Fitting an antibody to a Microviridae nonstructural protein

A surface that mixes charged and greasy groups poses a chemical problem: a binder must cover the hydrocarbon while giving partners to the polar groups it takes away from water. The target here, a nonstructural protein from Microviridae sp. or possibly one domain of it, offers such a surface across a helix, a strand and nearby loops. The binder is an antibody Fv.

Target sequence: MDTWLNQTKGSKMKKLYTVYDRKAQQYAPPFTEISDGTAIRAMQDVMKNADHPFSSYPEDYELISLADFDEQTGEIVVQKPLQVITMITLKGE

Starting design: VH: EVQLQQSGTVLARPGTSVKMSCKASGYTFTDYSIHWVKQRPGQGLEWIGSIDPDDGETNYKQKFKGKAKLTAVTSASTAYMEVNSLTNEDSAVYYCTRPLYSGIPGYWGQGTLVTVSA VL: DIQMTQTTSSLSASLGDRVTIGCRASQDLYYDVNWYQQKPDGAVRLLIYYATLLQSGVPSRFSGSGSGTHFSLTISNLEQEDIGTYFCHQTYSKVLTFGSGTKLEIK

In silico complex, binder last:
């Protein structure tokens, strides 16, 4: 079913993300952002702290997209986990 | 090295159909979708749709529903697009492309030129 | 559908120049805009993704900026190989939309 809820108007639709820790082989608790671009910005904001693990060990962490989430209805449309970007790439920016 | 090799130029008559191919190599074919993009002479790029080779699911831009048909053969690592009921408006270069990470087209085929003339 | 507007259809510049190409979206796209180069022979490549991130293998003289509804691609130290057409592109929605393109010529 690829009639994914049409994001026309973008009312309460968000996306679910997580960070994969390659060393621990674990996914962090998920969080929401409105788009891949805002999720990337959120990671960059976290990485402004040079002592944060994403800044100290950027090769270990990957931003992953998991699902679409409608904050109004509670509906979750799961997708295959997809790598959005790695923290090592963001640190080089 | 990720490569998308597209089939050759097509000269077609109005009212016929054309089926073009996009052969993928350098990665696991079923891990990424294949998108198709149209470019009329002297004009910009227009997204047609996509196919997920893993399960065959497709998405189409509304104007291309019923006009273009996307398929994939996983054993051949090849995606196909068929454009039916050809008119002069279908004369274009057609590109296939594969996402970089999360759906952003990052690897592009060389394009297939389709010319429709009486 | 989301419209991507590139008001400049063509421009000419000299080698070594700094060139800026603009793109306007019909709605807030946050950072979900990419830039593509199409060479004269038709070859297409990704330059910038998520508004500001440089694709691997793309020279650092290319940069992207903007968010929301206004986006820019800047080319510093223009080189002969930069001849081509530049498209903005949005991936905010599942129905992908490209700008009409800006053709860059070298004087």
């Amino acid at each position: 079913m690829d009639t994914w809820l049409n994001q026309t108007k973008g009312s309460k639709m968000k996306k679910l993300y997580t960070v994969y820790d390659r060393k621990a082989q674990q996914y962090a608790p998920p969080f929401t952002e409105i788009s891949d671009g805002t999720a990337i910005r959120a990671m960059q904001d976290v990485m402004k702290n040079a002592d944060h693990p994403f800044s100290s060990y950027p090769e270990d962490y990957e931003l992953i997209s998991l699902a679409d989430f409608d904050e109004q209805t509670g509906e979750i449309v799961v997708q295959k986990p997809l790598q959005v970007i790695t923290m090592i790439t963001l640190k080089g920016e | 090295e990720v490569q998308l090799q597209q089939s050759g130029t097509v000269l077609a008559r109005p009212g016929t159909s054309v089926k073009m191919s996009c052969k993928a190599s350098g990665y696991t074919f079923t891990d990424y979708s294949i998108h198709w993009v149209k470019q009329r002479p002297g004009q910009g790029l227009e997204w047609i749709g996509s196919i997920d080779p893993d399960d065959g699911e497709t998405n189409y831009k509304q104007k291309f529903k019923g006009k273009a048909k996307l398929t994939a053969v996983t054993s051949a690592s090849t995606a196909y697009m068929e454009v039916n009921s050809l008119t002069n408006e279908d004369s274009a270069v057609y590109y296939c492309t594969r996402p970089l990470y999360s759906g952003i087209p990052g690897y592009w085929g060389q394009g297939t030129l389709v010319t429709v003339s009486a | 559908d989301i419209q991507m507007t590139q008001t400049t259809s063509s421009l000419s510049a000299s080698l070594g120049d700094r060139v800026t190409i603009g793109c306007r979206a019909s709605q807030d796209l946050y950072y979900d805009v990419n830039w593509y180069q199409q060479k004269p022979d038709g070859a297409v490549r990704l330059l910038i993704y998520y508004a500001t991130l440089l694709q691997s293998g793309v020279p650092s003289r290319f940069s992207g900026s903007g968010s929301g509804t206004h986006f820019s691609l800047t080319i510093s130290n223009l080189e002969q190989e930069d001849i081509g057409t530049y498209f903005c592109h949005q991936t905010y929605s599942k129905v992908l939309t490209f700008g009409s393109g800006t053709k860059l010529e070298i004087k």

None of these designs has been made or assayed, and every structure and outcome is computed. Numbering runs sequentially along each chain, with no antibody scheme. Binder residues are marked heavy or light, and all others belong to the target. Each variant is built on and compared with the baseline, the best design so far.

What do heavy E57H, heavy S102L and light Y30Q do together? Heavy Glu57 in CDR-H2 has no lasting contact. Heavy Ser102 in CDR-H3 hydrogen-bonds to target Asp36 and rests on Val84, while light Tyr30 in CDR-L1 lies against Ile34 and Thr38.

Result: The variant ranks worse, and the baseline stays. No reliable pose emerges. Leucine may crowd the site and glutamine may cover less surface, but their effects cannot be separated.

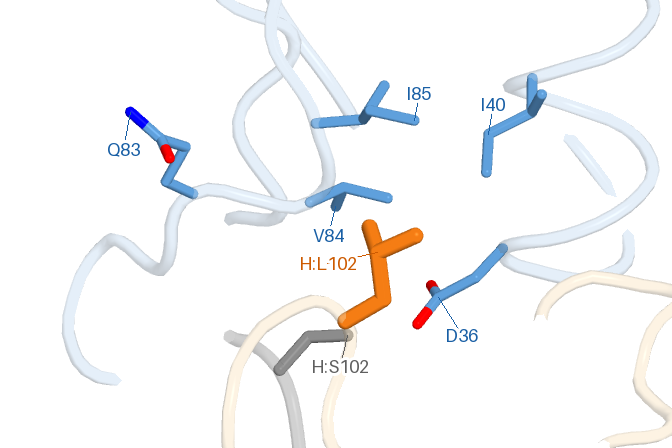
Heavy S102L overlaid on the earlier pose near Asp36 and Val84, with the old side chain gray, the new one orange and target residues blue. Throughout, dashed lines are the polar contacts of just the one model drawn; the text follows the consensus of the predictions, so the two can differ.

How does light T52D fare? Light Thr52 in CDR-L2 only grazes target Glu93.

Result: A predicted gain makes this the new baseline. The aspartate forms a salt bridge with Arg41 on the target helix, probably helping by putting a nearly idle position to work.

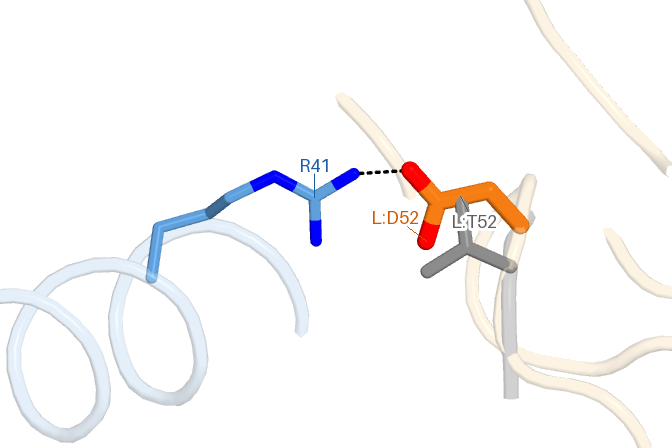
Light T52D with target Arg41.

What follows from light Y50W? Light Tyr50 in CDR-L2 hydrogen-bonds to target Asp36 and fits against Asp36, Gly37, Ile40 and Val84, spanning helix and strand.

Result: The variant is predicted to bind far more weakly and is dropped. Its placement is uncertain. Tryptophan is larger and lacks the hydroxyl, which may not suit it among these particular neighbors.

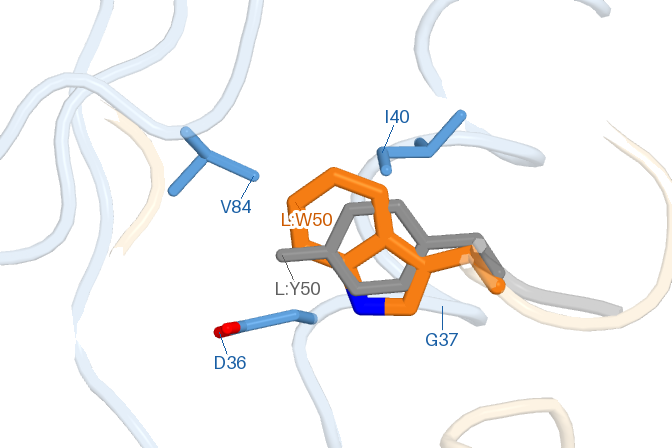
Light Y50W with target Asp36, Gly37, Ile40 and Val84.

What about light Y92F? Light Tyr92 in CDR-L3 leans on target Ser35.

Result: The ranking is about the same, so tyrosine stays. Phenylalanine touches Ile34 as well as Ser35, suggesting that the hydroxyl adds little here.

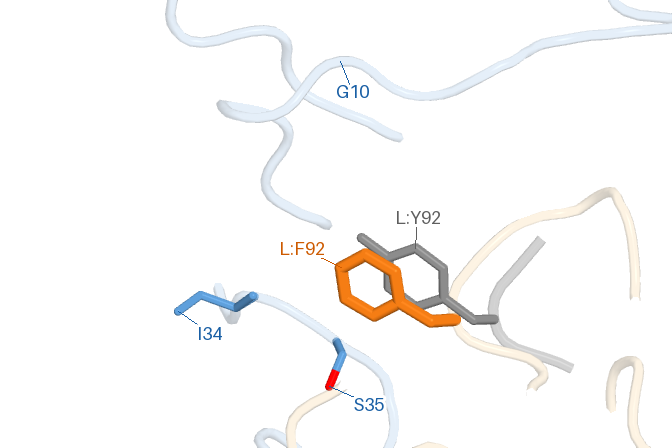
Light Y92F beside target Ile34 and Ser35.

How do light Q27N, Y50L and L53F combine? Light Gln27 in CDR-L1 has no persistent contact, light Tyr50 spans helix and strand, and light Leu53 in CDR-L2 rests on target Glu93.

Result: This variant ranks far lower and is set aside. It has no dependable pose. Losing the ring at light 50 is a plausible cause, though the other substitutions could contribute.

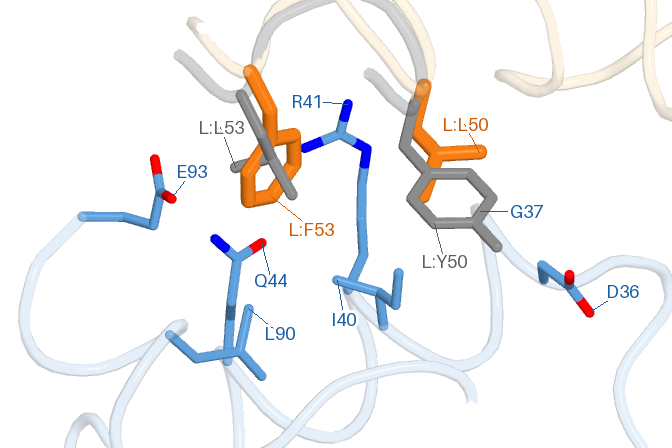
Light Y50L and L53F near target Asp36, Ile40, Gln44 and Glu93.

What happens with heavy D55S, heavy Y101H and light D32R? Heavy Asp55 in CDR-H2 makes no stable contact. Heavy Tyr101 in CDR-H3 covers target Gln83, Val84 and Ile85 and hydrogen-bonds to Thr89. Light Asp32 in CDR-L1 hydrogen-bonds to Ser35 and the backbone of Asp36 and Gly37.

Result: The combination is predicted to impair binding and is not kept. The antibody adopts a different pose, with heavy His101 against Lys12, Asp70 and Gln72, and light Arg32 in a salt bridge with Asp68. Heavy Ser55 remains idle. The new contacts apparently do not repay those abandoned.

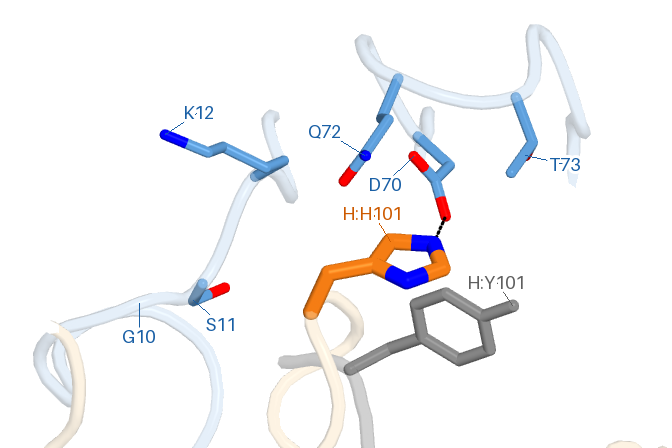
Heavy Y101H near target Lys12, Asp70 and Gln72, with the old binder overlaid on the new pose.

What is the effect of light Y50S? Light Tyr50 still supplies a ring over target Gly37, Ile40 and Val84 and a hydrogen bond to Asp36.

Result: A large predicted loss leaves the baseline in place. No trustworthy pose is found. Serine has a hydroxyl, but probably lacks the reach and surface to stand in for an aromatic ring.

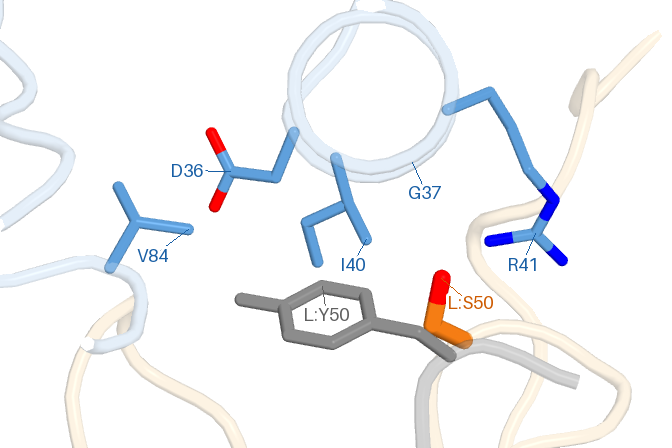
Light Y50S with target Asp36, Gly37, Ile40 and Val84.

How does heavy S102Y compare? In the baseline, heavy Ser102 hydrogen-bonds to target Asp36, touches Leu82 and pairs backbone to backbone with Gln83.

Result: It ranks far worse and is discarded. The pose is unresolved, but a residue whose backbone lies so near the strand likely has little room for a ring.

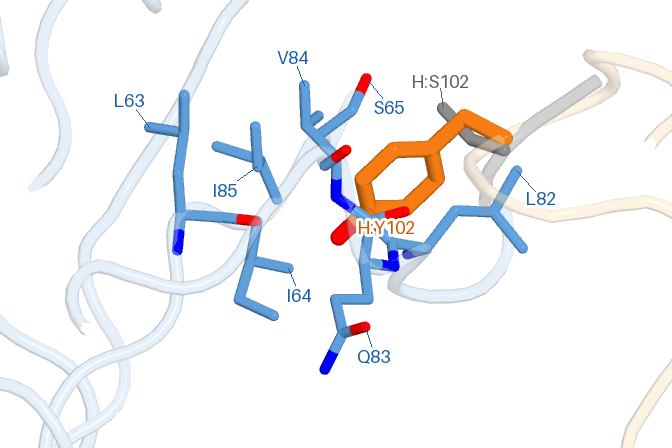
Heavy S102Y overlaid on the earlier pose near target Leu82, Gln83 and Val84.

What does light D32S do? Light Asp32 bonds to target Ser35 and the backbone of Asp36 and Gly37, where the helix begins.

Result: Predicted binding is far weaker, and aspartate stays. The variant cannot be placed reliably. The first turn of a helix exposes backbone NH groups that suit a carboxylate, and short, neutral serine probably cannot cap them as well.

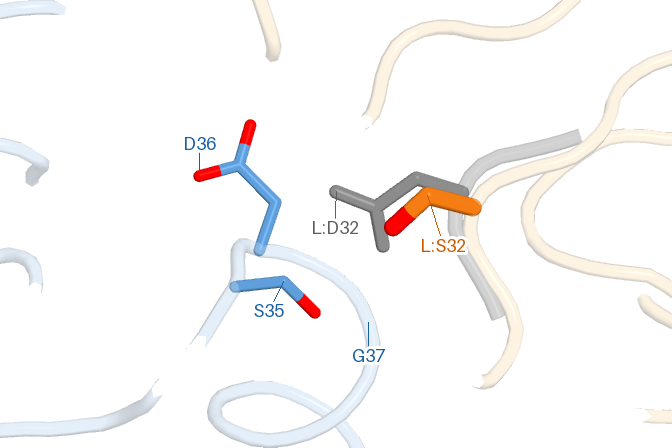
Light D32S overlaid on the earlier pose beside target Ser35, Asp36 and Gly37.

What comes of heavy S102A with light Y50W and L96Q? Heavy Ser102 and light Tyr50 both hydrogen-bond to target Asp36 and both touch the strand. Light Leu96 in CDR-L3 has no regular target contact.

Result: The variant is predicted to bind far more tightly, and all three substitutions enter the baseline. Heavy Ala102 sits against Val84. Light Trp50 covers Asp36, Gly37, Ile40, Val84 and now Ile85, with a backbone hydrogen bond to Arg41. Light Gln96 stays off the target, and heavy Tyr101 lets go of Gln83 and Val84. Since tryptophan alone ranked far lower, its value depends on its company. Alanine may allow it a closer, less polar fit, though this variant cannot apportion credit.

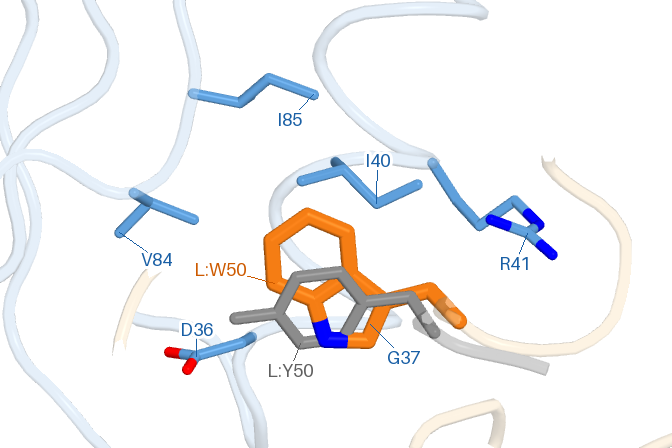
Light Y50W with target Asp36, Gly37, Ile40, Arg41, Val84 and Ile85.

How do light D32V, Y49W and L54D fare together? Light Asp32 caps the helix, though near the like charge of target Asp36. Light Tyr49 in the framework brushes Ile85 and Thr89, and light Leu54 in CDR-L2 has no sustained contact.

Result: The variant ranks far lower and is not adopted. It yields no convincing pose. Valine removes a possible repulsion but cannot accept hydrogen bonds, a likely cost that fits the serine result. The other substitutions may also matter.

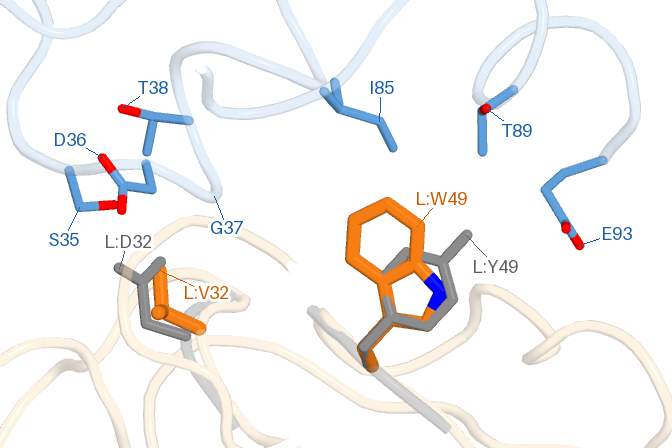
Light D32V and Y49W overlaid on the earlier pose near target Ser35, Asp36, Ile85 and Thr89.

What happens with light D52I? Light Asp52 holds the salt bridge to target Arg41.

Result: The predicted loss is large, so aspartate remains. No firm pose is obtained. Isoleucine offers arginine no countercharge, which supports the view that this pairing matters.

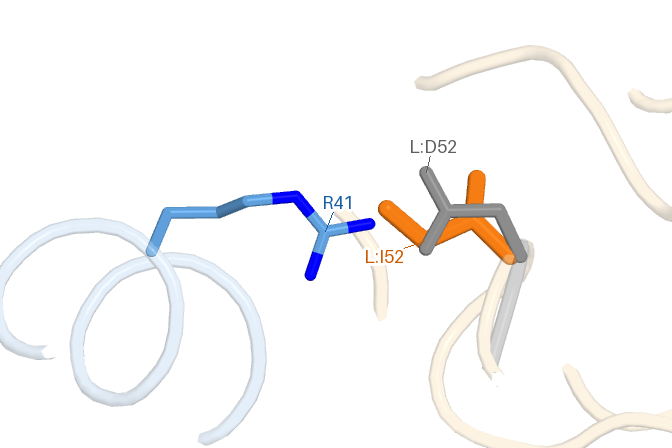
Light D52I overlaid on the earlier pose beside target Arg41.

What does the reversion heavy A102S do? Heavy Ala102 rests on target Val84.

Result: It is predicted to impair binding severely, and alanine stays. The pose becomes uncertain. This isolates alanine as necessary alongside light Trp50 and Gln96. Serine served beside light Tyr50, so its hydroxyl may be poorly accommodated only in the altered packing.

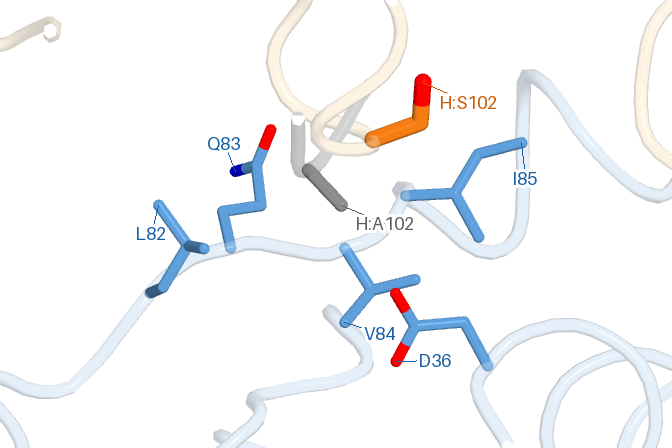
Heavy A102S overlaid on the earlier pose near target Asp36 and Val84.

What follows from heavy D54G with light Y30N and L53Y? Heavy Asp54 in CDR-H2 forms a salt bridge with target Lys80. Light Tyr30 lies on Ile34 and Thr38, and light Leu53 now skims Ile40, Gln44 and Leu90.

Result: The variant ranks far worse, and the baseline holds. The pose shifts. Light Asn30 hydrogen-bonds to Ser35 and Thr38, and light Tyr53 to Gln44, but heavy Gly54 only grazes Lys80. Light Tyr31 also loses Thr38, light Asp32 loses the Asp36 backbone, and light Lys94 loses its salt bridge with Asp68. These losses probably outweigh the new bonds, with no single substitution clearly responsible.

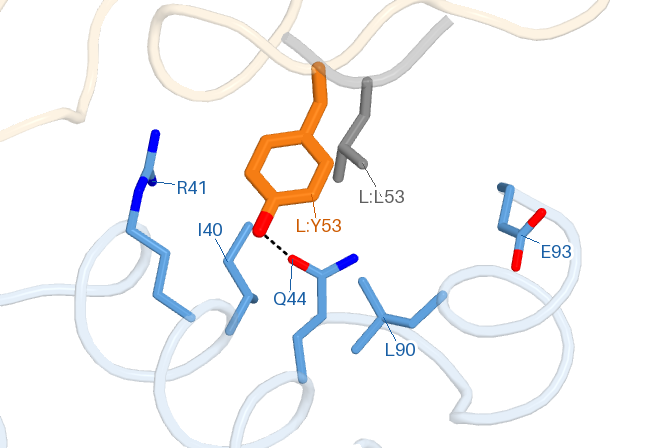
Light L53Y with target Ile40, Gln44 and Leu90.

How does heavy G103D fare? Heavy Gly103 in CDR-H3 has no consistent target contact.

Result: It ranks higher and becomes the baseline. The aspartate makes only faint contact with target Leu82, which does not explain the predicted gain.

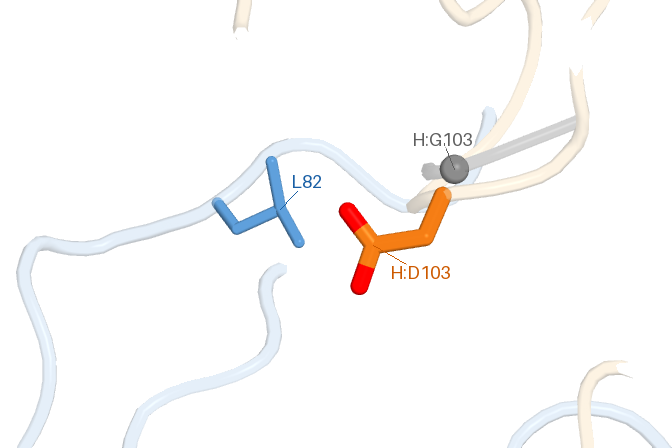
Heavy G103D beside target Leu82.

The best design carries heavy S102A and G103D with light Y50W, T52D and L96Q. It ranks far better than the start, and its interface is predicted with confidence.

Final design: VH: EVQLQQSGTVLARPGTSVKMSCKASGYTFTDYSIHWVKQRPGQGLEWIGSIDPDDGETNYKQKFKGKAKLTAVTSASTAYMEVNSLTNEDSAVYYCTRPLYADIPGYWGQGTLVTVSA VL: DIQMTQTTSSLSASLGDRVTIGCRASQDLYYDVNWYQQKPDGAVRLLIYWADLLQSGVPSRFSGSGSGTHFSLTISNLEQEDIGTYFCHQTYSKVQTFGSGTKLEIK

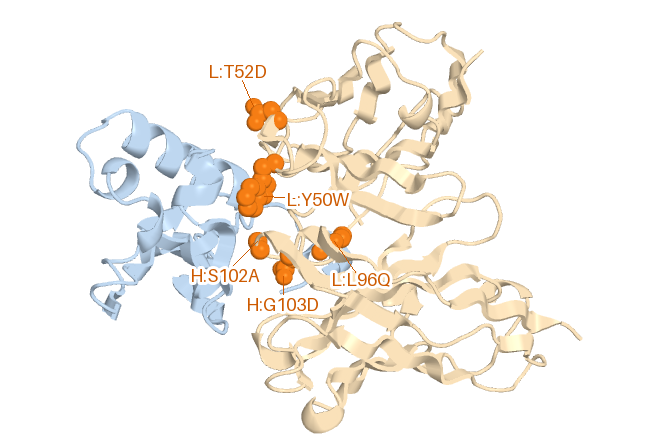
The final complex, with the target pale blue, the binder pale orange and side chains that differ from the start as orange spheres.

For this target, the predictions favor a large aromatic at light 50 spanning Gly37, Ile40, Val84 and Ile85, with tryptophan favored only in combination with alanine at heavy 102. They favor aspartate at light 32 to cap the helix and at light 52 to meet Arg41. Aspartate at heavy 103 is also favored, for unclear reasons, while the role of light Gln96 is unsettled.

Around this core, the modelled interface keeps heavy Asp52 and Asp54 on Lys80, light Lys94 on Asp68, heavy Tyr101 on Ile85 and Thr89, and light Tyr30 and Tyr31 along the helix and preceding loop, though none was varied alone. Light 92 accepts tyrosine or phenylalanine. The predictions argue against bulk at heavy 102, serine there alongside light Trp50, a small side chain at light 50, and loss of the carboxylate at light 32 or light 52.